The target is the JHE-like toxin PirA from Pseudomonas aeruginosa.

Target sequence: MEEKNSETQLIDRDADQVVSESPQGEKSVMQVRADLMVPAHQSAQGARWDTPIIPEIHPSYYVSNSGPADIVRAIFYWSHSFTSKWFEYSDVTVARGATERLSAPGNSLYYSKVVVFNDTDKPAYVSVSVAR

Starting antibody Fv, with its heavy chain (HC) and light chain (LC) each numbered sequentially: VH: EVKLVESGGGLVAPGGSLKLSCAASGFTFSYYFMSWVRQTPEKRLEWVAYIIAGGSYIYYPDTVKGRFTISRDNAKNTLYLQMSSLKSEDTAIYYCIRLARDDFYWGQGTTLTVSS VL: DVLMTQTPLSLPVSLGDQASISCRSSQTLENDDGEIFLEWYLQKPGQSPKLLIYRVSNRFSGVPDRFSGSGSGTDFTLKISRVEAEDLGVYYCFQKFDLPPTFGGGTKLEIK

The two are predicted to dock like this:
């Protein structure tokens, strides 16, 4: 019996991945979810990039909503190198069938993530990709 | 081996000025946010300033804002704290700190005494 | 600023006693990922503060297993199961959730 679960759907083989390693063994890994299902009344992480030693310019993202949810909200978060609070930088709403650009700031960051919120009664099938 | 060595502490009269230095070695200094934290004679630990890796953003609490200036020279691997208009309340051990999410590294400290 | 309140301010013990130190924050220290960046430091006489516990309950390298941290939300505890002479000094809790990071007022662990 084959199992497919959301944790094993880490989309490393379908996503851009940048890895670096500090002398302390810290790694820089970008994860981007091309195939994300956000259950009704829940949220899910659509992208994450941790660059804890060498700060990087973190990308903007495209966020697509294939439905059946009529709308989702995507938020770009960032945090400092030494504290854990997440700060919202930008957000978009993404209608069924639409793709929207979620903007990143223009300065170097240590941590960023994209979280997709589905406040509807239906699941949302969402794709997140790096914007160029 | 990571090392942070503070220097420049001493005795200063109220209203005076003093510059602290922190020499860093054993890591890539330009990658890290850096900070000064002080410990008062009452053993309270207080944040004094921090500066981001490239030096373009700086934070000061109101207690030192306008009197203290943090700076860094990434070519010399050195962090600085310029202090002016010193008050008796500034008497403390000043620690240089390398900032990271899970790995703050503290220097040994240098003592400033502000006394008539 | 996040206020960190430690109790007690002084904790006299006999060697071999259990010790417990409380730390309370003025707001939750839990971020949107469920992470809690709360630390405990020990400062022995004549030394700089040294990290004991990070992320509430993780012992830093070389810290004996008689030290344990716990808590959530706004309430955190450091416990020492059997106090030894090298454990004496001032203990600080420290939050790295929000700017500026802030310390508790300290708890002096001392012999009765």
């Amino acid at each position: 019996m084959e199992e497919k679960n959301s944790e094993t759907q880490l989309i490393d083989r379908d996503a851009d991945q940048v890895v670096s390693e500090s002398p302390q063994g810290e790694k820089s890994v970008m994860q981007v979810r091309a195939d994300l299902m956000v259950p009704a009344h829940q949220s899910a992480q659509g992208a994450r990039w941790d660059t804890p030693i060498i700060p990087e310019i973190h990308p903007s993202y495209y966020v697509s909503n294939s439905g059946p949810a009529d709308i989702v909200r995507a938020i770009f978060y960032w945090s400092h190198s030494f504290t854990s609070k997440w700060f919202e930088y930008s957000d978009v709403t993404v209608a069924r069938g639409a793709t929207e650009r979620l903007s990143a700031p223009g300065n170097s960051l240590y941590y960023s993530k994209v979280v997709v919120f589905n406040d509807t009664d239906k699941p949302a099938y969402v794709s997140v990709s790096v914007a160029r | 081996e990571v090392k942070l060595v503070e220097s420049g502490g001493g005795l200063v009269a109220p209203g005076g000025s003093l510059k602290l230095s922190c020499a860093a070695s054993g890591f890539t200094f330009s990658y890290y946010f850096m900070s000064w934290v002080r410990q008062t004679p009452e053993k309270r630990l207080e944040w004094v300033a921090y500066i981001i890796a490239g030096g373009s953003y700086i934070y000061y609490p109101d207690t030192v804002k306008g009197r203290f200036t943090i700076s860094r020279d990434n070519a010399k691997n050195t962090l600085y704290l310029q202090m002016s208009s010193l008050k008796s309340e500034d008497t403390a051990i000043y620690y240089c700190i390398r900032l990271a999410r899970d790995d703050f590294y503290w220097g040994q400290g240098t003592t400033l005494t502000v006394s008539s | 600023d996040v206020l960190m309140t430690q109790t007690p301010l002084s904790l006299p013990v006999s060697l071999g006693d259990q010790a417990s130190i409380s730390c309370r924050s003025s707001q939750t220290l839990e971020n949107d990922d469920g992470e809690i960046f709360l630390e405990w430091y020990l400062q022995k006489p004549g030394q700089s503060p040294k990290l004991l516990i990070y992320r509430v309950s993780n012992r830093f390298s070389g810290v004996p297993d008689r030290f344990s941290g716990s808590g959530s939300g706004t309430d955190f505890t450091l416990k020492i199961s059997r106090v030894e002479a090298e454990d004496l000094g001032v203990y600080y809790c420290f939050q790295k959730f929000d700017l500026p990071p802030t310390f508790g007022g300290g708890t002096k662990l001392e012999i009765k």

Every structure and outcome here is a computed prediction, with nothing measured in the lab.

LC Asn31, in CDR-L1, hydrogen-bonds to the backbone of target Ser84 and touches Trp86, while LC Phe97, in CDR-L3, rests against target Lys85 and pairs with its backbone. Would LC Asn31Asp with LC Phe97Tyr make predicted binding worse or better? Far worse. No reliable pose emerges, and this trial alone cannot separate the two mutations. The starting design remains the running best.

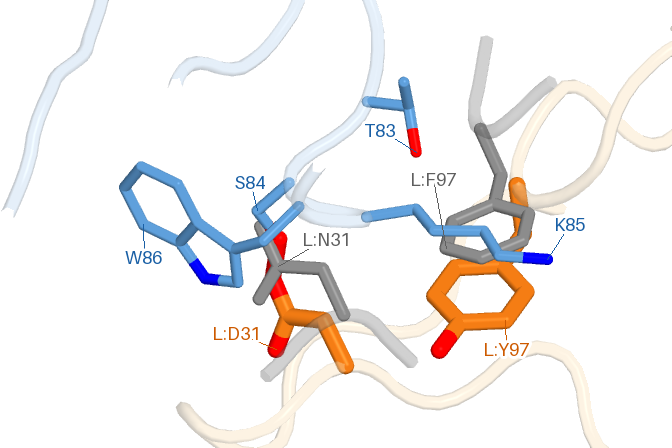
LC Asn31Asp and Phe97Tyr beside target Ser84, Lys85 and Trp86, with old side chains gray, new ones orange and target residues blue. Here and below, any dashes link polar atoms that lie close in one sampled model; a bond that most other predictions lack is treated as absent in the text.

HC Arg101, in CDR-H3, hydrogen-bonds to target Ser79 and the backbones of Ser81 and Thr83, touches Tyr111 and lies near the like-charged Arg48. LC Leu99, in CDR-L3, contacts target His80 and Phe82. Is the design a worse predicted binder after HC Arg101Phe and LC Leu99Phe? Yes, much worse, with no dependable placement on the target. Lost side-chain hydrogen bonds or crowding by the new rings could be responsible.

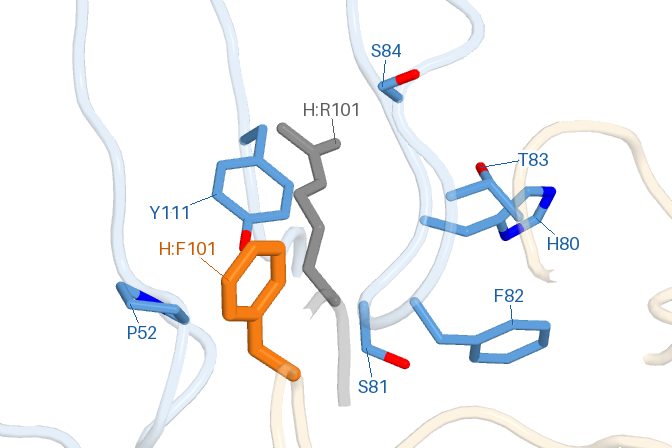
HC Arg101Phe near target Ser81, Thr83 and Tyr111.

HC Tyr31, in CDR-H1, leans on target Ile53 and Ile54 and makes a backbone hydrogen bond with Tyr110. What does HC Tyr31Trp do to modelled binding? It leaves it about the same. Tryptophan keeps both isoleucines and reaches target Pro23, but the bond to Tyr110 drops out. Either ring seems to suit this hydrophobic patch, and the running best stays put.

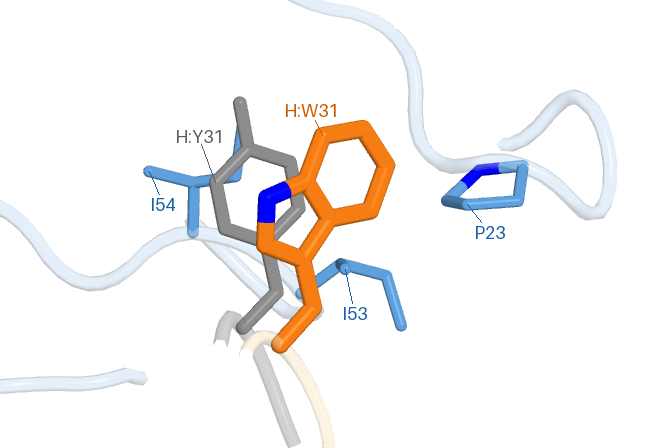
HC Tyr31Trp with target Pro23, Ile53 and Ile54.

LC Asn31 sits against target Ser84 and Trp86, bonding to the serine's backbone. How does LC Asn31Asp alone fare against the running best? It is predicted to fare far worse, and the model finds no convincing pose. Aspartate matches asparagine in size but lacks its hydrogen-bond-donating amide, and it adds negative charge beside LC Asp32 and Asp33. Both differences probably matter, and this mutation would suffice to explain the first trial.

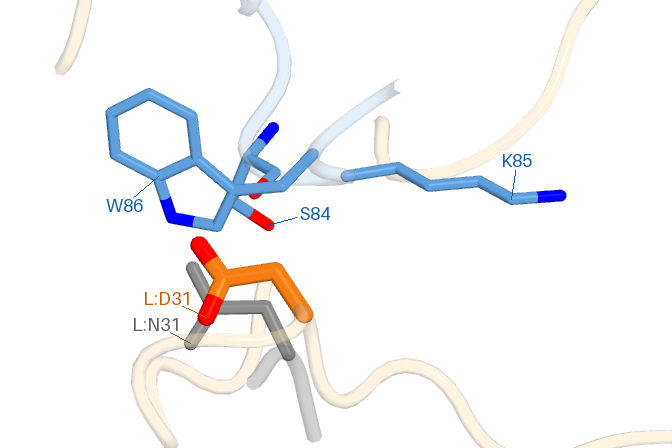
LC Asn31Asp, overlaid on the earlier design's pose, near target Ser84 and Trp86.

In CDR-H3, HC Arg101 bonds along the target loop from Ser79 to Thr83, and HC Phe104 touches target Phe82. Is predicted binding increased, decreased or unchanged by HC Arg101Pro with HC Phe104Ile? Greatly decreased, leaving no trustworthy pose. Proline has neither arginine's polar side chain nor a backbone NH, and isoleucine removes an aromatic partner for target Phe82. Either loss could be the cause.

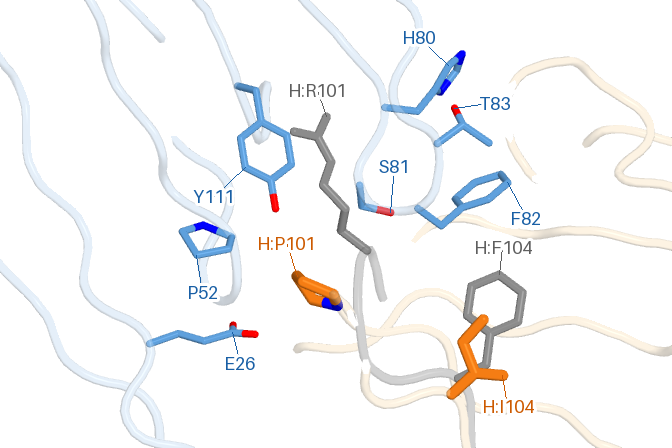
HC Arg101Pro and Phe104Ile, overlaid on the earlier design's pose, near target Ser81, Phe82 and Thr83.

In CDR-H1, HC Tyr31 lies on target Ile53 and Ile54, and HC Phe33 on target Ser81, Phe82 and Tyr110. Would switching to HC Tyr31Trp with HC Phe33Glu improve our hit? Yes, it is a predicted improvement, and both mutations enter the running best. HC Trp31 keeps the isoleucines and adds target Gln24. HC Glu33 hydrogen-bonds to target His80 and Ser81, and HC Tyr50 now engages His80 too. Since tryptophan alone changed little, glutamate likely makes the difference, by satisfying polar groups that phenylalanine could not.

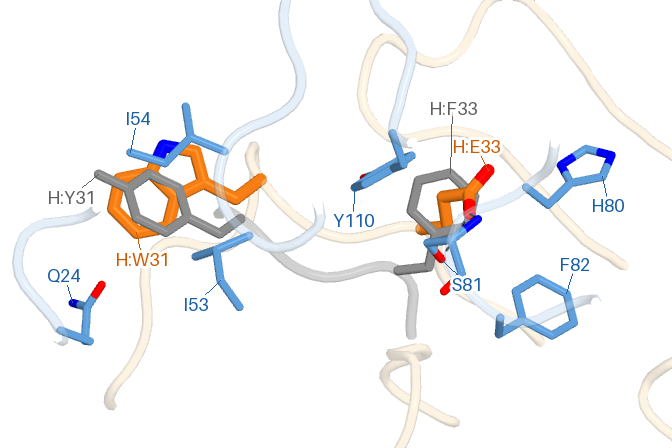
HC Tyr31Trp and Phe33Glu with target Ile53, Ile54, His80, Ser81 and Tyr110.

In CDR-L3, LC Leu99 contacts target His80 and Phe82, and LC Pro101 also meets Phe82. Would LC Leu99Pro with LC Pro101Glu weaken or strengthen modelled binding? Weaken it. LC Pro99 touches target Thr83 instead of its former partners, while LC Glu101 lies against target Phe82 and Thr83. Removing leucine's cover and putting a charge beside the target's aromatic ring may both be costly.

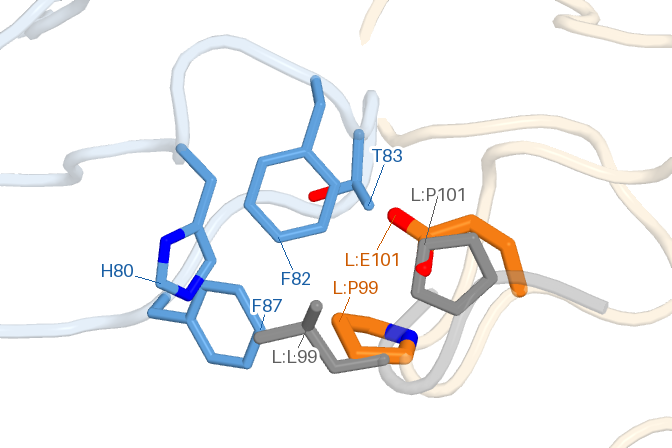
LC Leu99Pro and Pro101Glu near target His80, Phe82 and Thr83.

In CDR-L1, LC Asp32 only grazes target Lys113, whereas LC Asp33 forms salt bridges with target Arg48 and Lys113 and a hydrogen bond with Trp86. Is the design expected to bind worse after LC Asp32Leu and LC Asp33Asn? Yes, far worse. Neither new residue holds a lasting contact, the pose shifts, and LC Asn31 loses its bond to target Ser84. The negative charge probably helps anchor this loop to the basic residues on the target's strands.

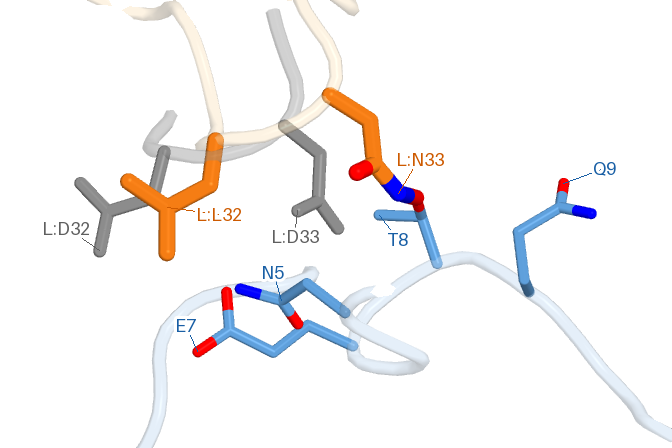
LC Asp32Leu and Asp33Asn, with the old binder overlaid on the new pose, near target Asn5, Glu7, Thr8 and Gln9.

LC Phe97 pairs with the backbone of target Lys85, and LC Asp98 forms a salt bridge with its side chain. What do LC Phe97Leu and LC Asp98Val do to predicted binding? They impair it severely. LC Leu97 still touches the lysine but loses the backbone bond, and LC Val98 hardly reaches it. Heavy-chain contacts also rearrange. Hydrophobic contact alone appears to be a poor way of holding this lysine.

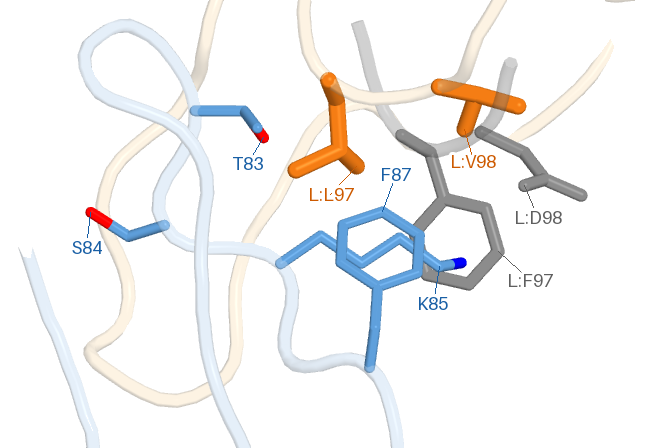
LC Phe97Leu and Asp98Val around target Lys85.

LC Asn31 bonds to target Ser84, and LC Asp33 to target Arg48, Lys113 and Trp86. How does the variant with LC Asn31Arg and LC Asp33Ile compare with the running best? It fares far worse in the model, which cannot place it with confidence. The pair removes an acid and brings a long, positive side chain toward a basic patch, a plausible mismatch of both charge and shape.

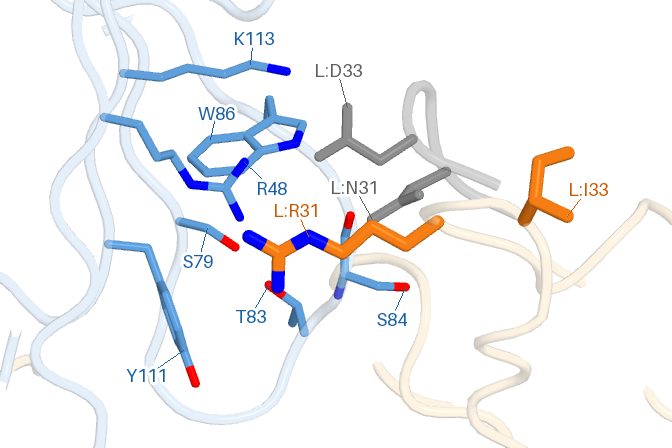
LC Asn31Arg and Asp33Ile near target Arg48, Ser84, Trp86 and Lys113.

LC Asn31 and LC Lys96 both hydrogen-bond to the backbone of target Ser84, the lysine through its own backbone in CDR-L3. Do LC Asn31Phe and LC Lys96Asn raise predicted binding, lower it or leave it unchanged? They lower it sharply, and no credible pose remains. Losing the amide at LC 31 fits the earlier results, though a contribution from LC Lys96Asn cannot be excluded.

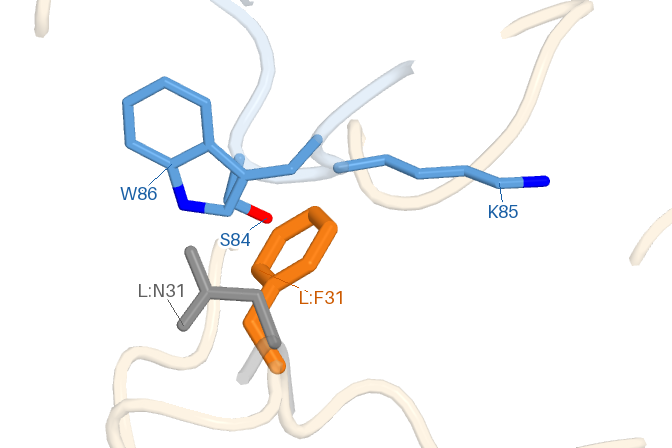
LC Asn31Phe, overlaid on the earlier design's pose, beside target Ser84 and Trp86.

HC Glu33 hydrogen-bonds to target His80 and Ser81, and LC Asp98 pairs its charge with target Lys85. Would swapping in HC Glu33Ser with LC Asp98Phe improve our hit? No, it is a large predicted setback, with the binder's position left uncertain. Serine may be too short to replace glutamate's bonds, and phenylalanine cannot form a salt bridge. Their shares of the loss are unknown.

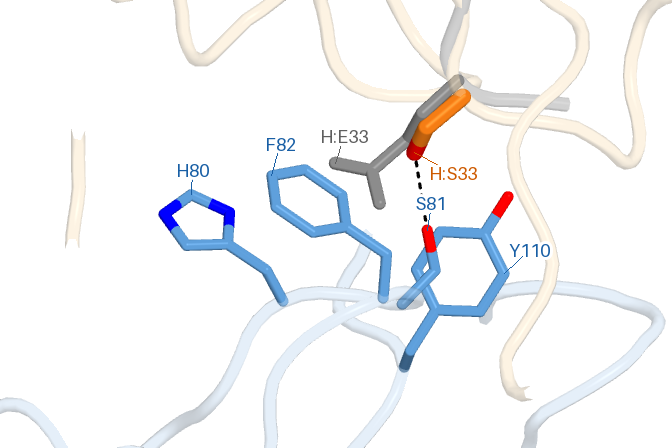
HC Glu33Ser near target His80, Ser81 and Tyr110.

LC Phe97 lies along target Lys85, bonding backbone to backbone, and LC Pro101 touches target Phe82. Would LC Phe97Tyr with LC Pro101Val make computed binding worse or better? Better, and both join the running best. The new residues keep the same partners, while HC Trp31 gains target Pro23 and HC Glu33 loses its bond to target His80. These contacts do not explain the gain, and neither mutation can claim it alone.

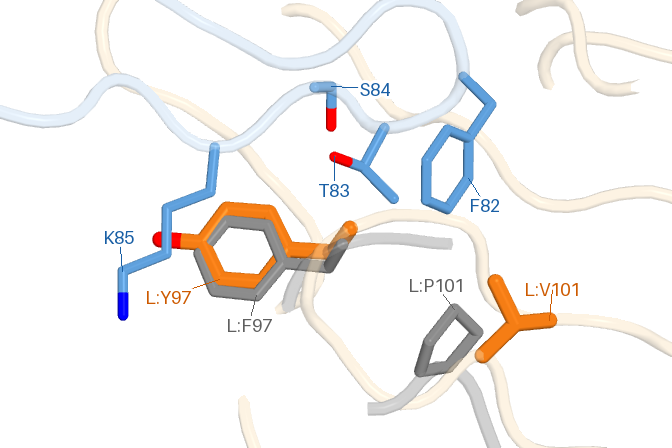
LC Phe97Tyr and Pro101Val with target Phe82 and Lys85.

HC Tyr50, in CDR-H2, has been hydrogen-bonding to target His80 and resting against both His80 and Phe82. Is the design a worse predicted binder after HC Tyr50Leu? No, it is a better one and becomes the running best. Leucine keeps only target Phe82, but HC Glu33 regains its bond to His80, and HC Tyr57 now touches that histidine. The smaller side chain may give its neighbors room while preserving the hydrophobic contact.

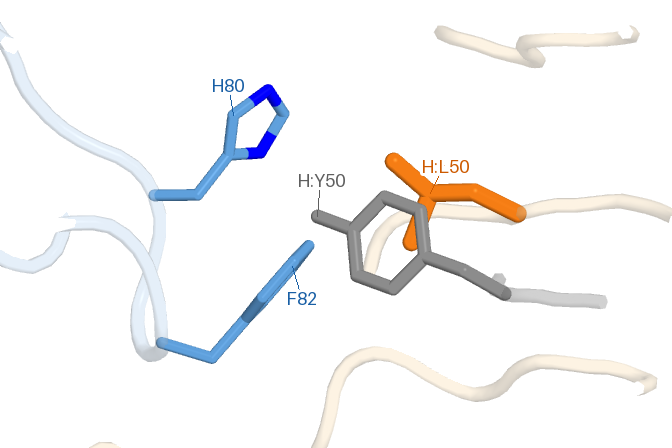
HC Tyr50Leu beside target His80 and Phe82.

LC Asn31 still bonds to the backbone of target Ser84 and touches Trp86. What does LC Asn31Ile do to expected binding? It impairs it. Isoleucine merely brushes target Ser84, and LC Asp33 loses its salt bridge to target Arg48, although new contacts appear at Trp78 and Thr83. With both a charged and a nonpolar replacement failing on their own, the neutral amide seems to be what this site needs.

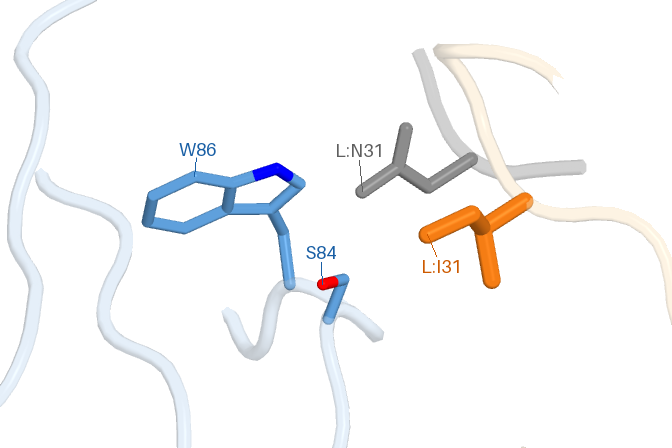
LC Asn31Ile near target Ser84 and Trp86.

HC Leu99, in CDR-H3, presses on target Phe82, and LC Asp32 lightly touches target Trp86 and Lys113. How does the variant with HC Leu99Ile and LC Asp32Val fare against the running best? Worse, by prediction. Both new residues keep their partners, but HC Arg101 loses its bonds to the backbones of target Ser81 and Thr83. Isoleucine's branching near the backbone may nudge CDR-H3, though the lost light-chain charge could also matter.

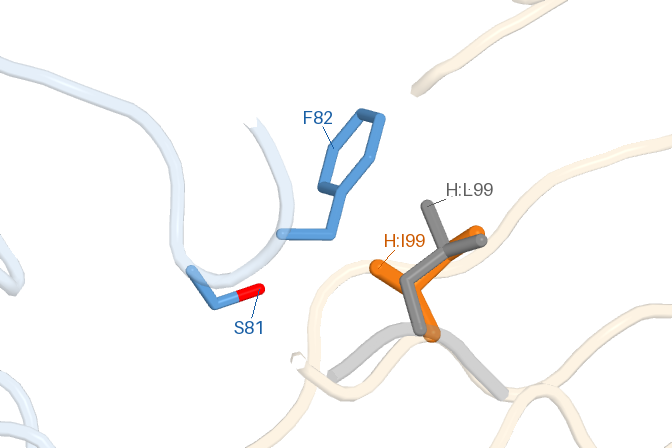
HC Leu99Ile beside target Ser81 and Phe82.

In CDR-L1, LC Leu29 just skims target Ser84, while LC Asp33 engages target Arg48, Lys113 and Trp86. Is modelled binding increased, decreased or unchanged by LC Leu29His with LC Asp33Ser? Decreased. Neither replacement keeps a stable contact, and the bonds from LC Asn31 to target Ser84 and HC Arg101 to target Thr83 disappear. Lost salt bridges are a likely reason, although LC Asp33 was never changed alone.

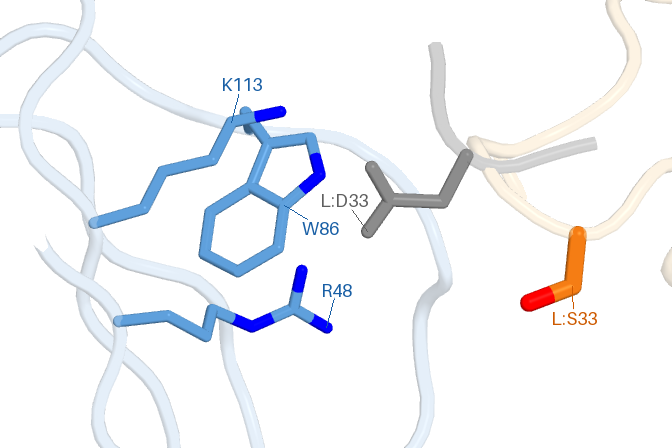
LC Asp33Ser near target Arg48, Trp86 and Lys113.

The overall best carries HC Tyr31Trp, Phe33Glu and Tyr50Leu with LC Phe97Tyr and Pro101Val. It is predicted to bind far better than the starting design, through a confidently modelled interface.

Its sequence is: VH: EVKLVESGGGLVAPGGSLKLSCAASGFTFSWYEMSWVRQTPEKRLEWVALIIAGGSYIYYPDTVKGRFTISRDNAKNTLYLQMSSLKSEDTAIYYCIRLARDDFYWGQGTTLTVSS VL: DVLMTQTPLSLPVSLGDQASISCRSSQTLENDDGEIFLEWYLQKPGQSPKLLIYRVSNRFSGVPDRFSGSGSGTDFTLKISRVEAEDLGVYYCFQKYDLPVTFGGGTKLEIK

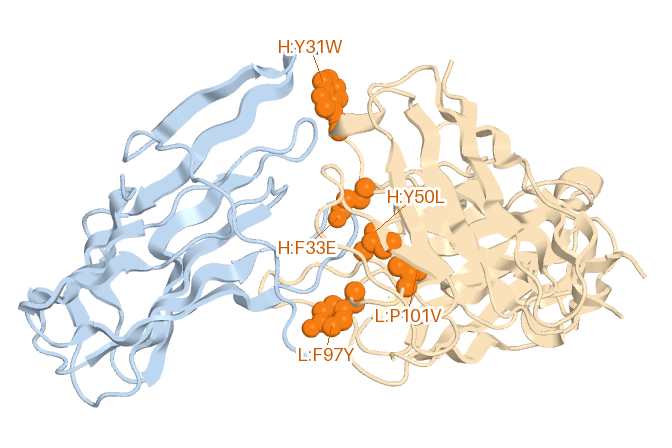
The final complex, with the target pale blue, the binder pale orange and side chains that differ from the start shown as orange spheres.

The predictions favor a binder that grips the target loop from His80 to Trp86. Target Phe82 takes hydrophobic cover from HC Trp47, Leu50, Leu99 and Phe104 and LC Leu99 and Val101. The loop's polar groups call for hydrogen bonds: HC Glu33 to target His80 and Ser81, HC Arg101 to the Ser81 and Thr83 backbones, and LC Asn31 to the Ser84 backbone. Acids suit the basic residues, with LC Asp33 facing target Arg48 and Lys113 and LC Asp98 facing target Lys85. Aromatic rings fit at HC 31, over target Ile53 and Ile54, and at LC 97, along target Lys85.

The clearest change to avoid is replacing LC Asn31, even with aspartate. On the evidence of paired mutations, the predictions also favor keeping HC Arg101 and the acids at HC 33, LC 33 and LC 98, and keeping new charges out of the hydrophobic cover around target Phe82.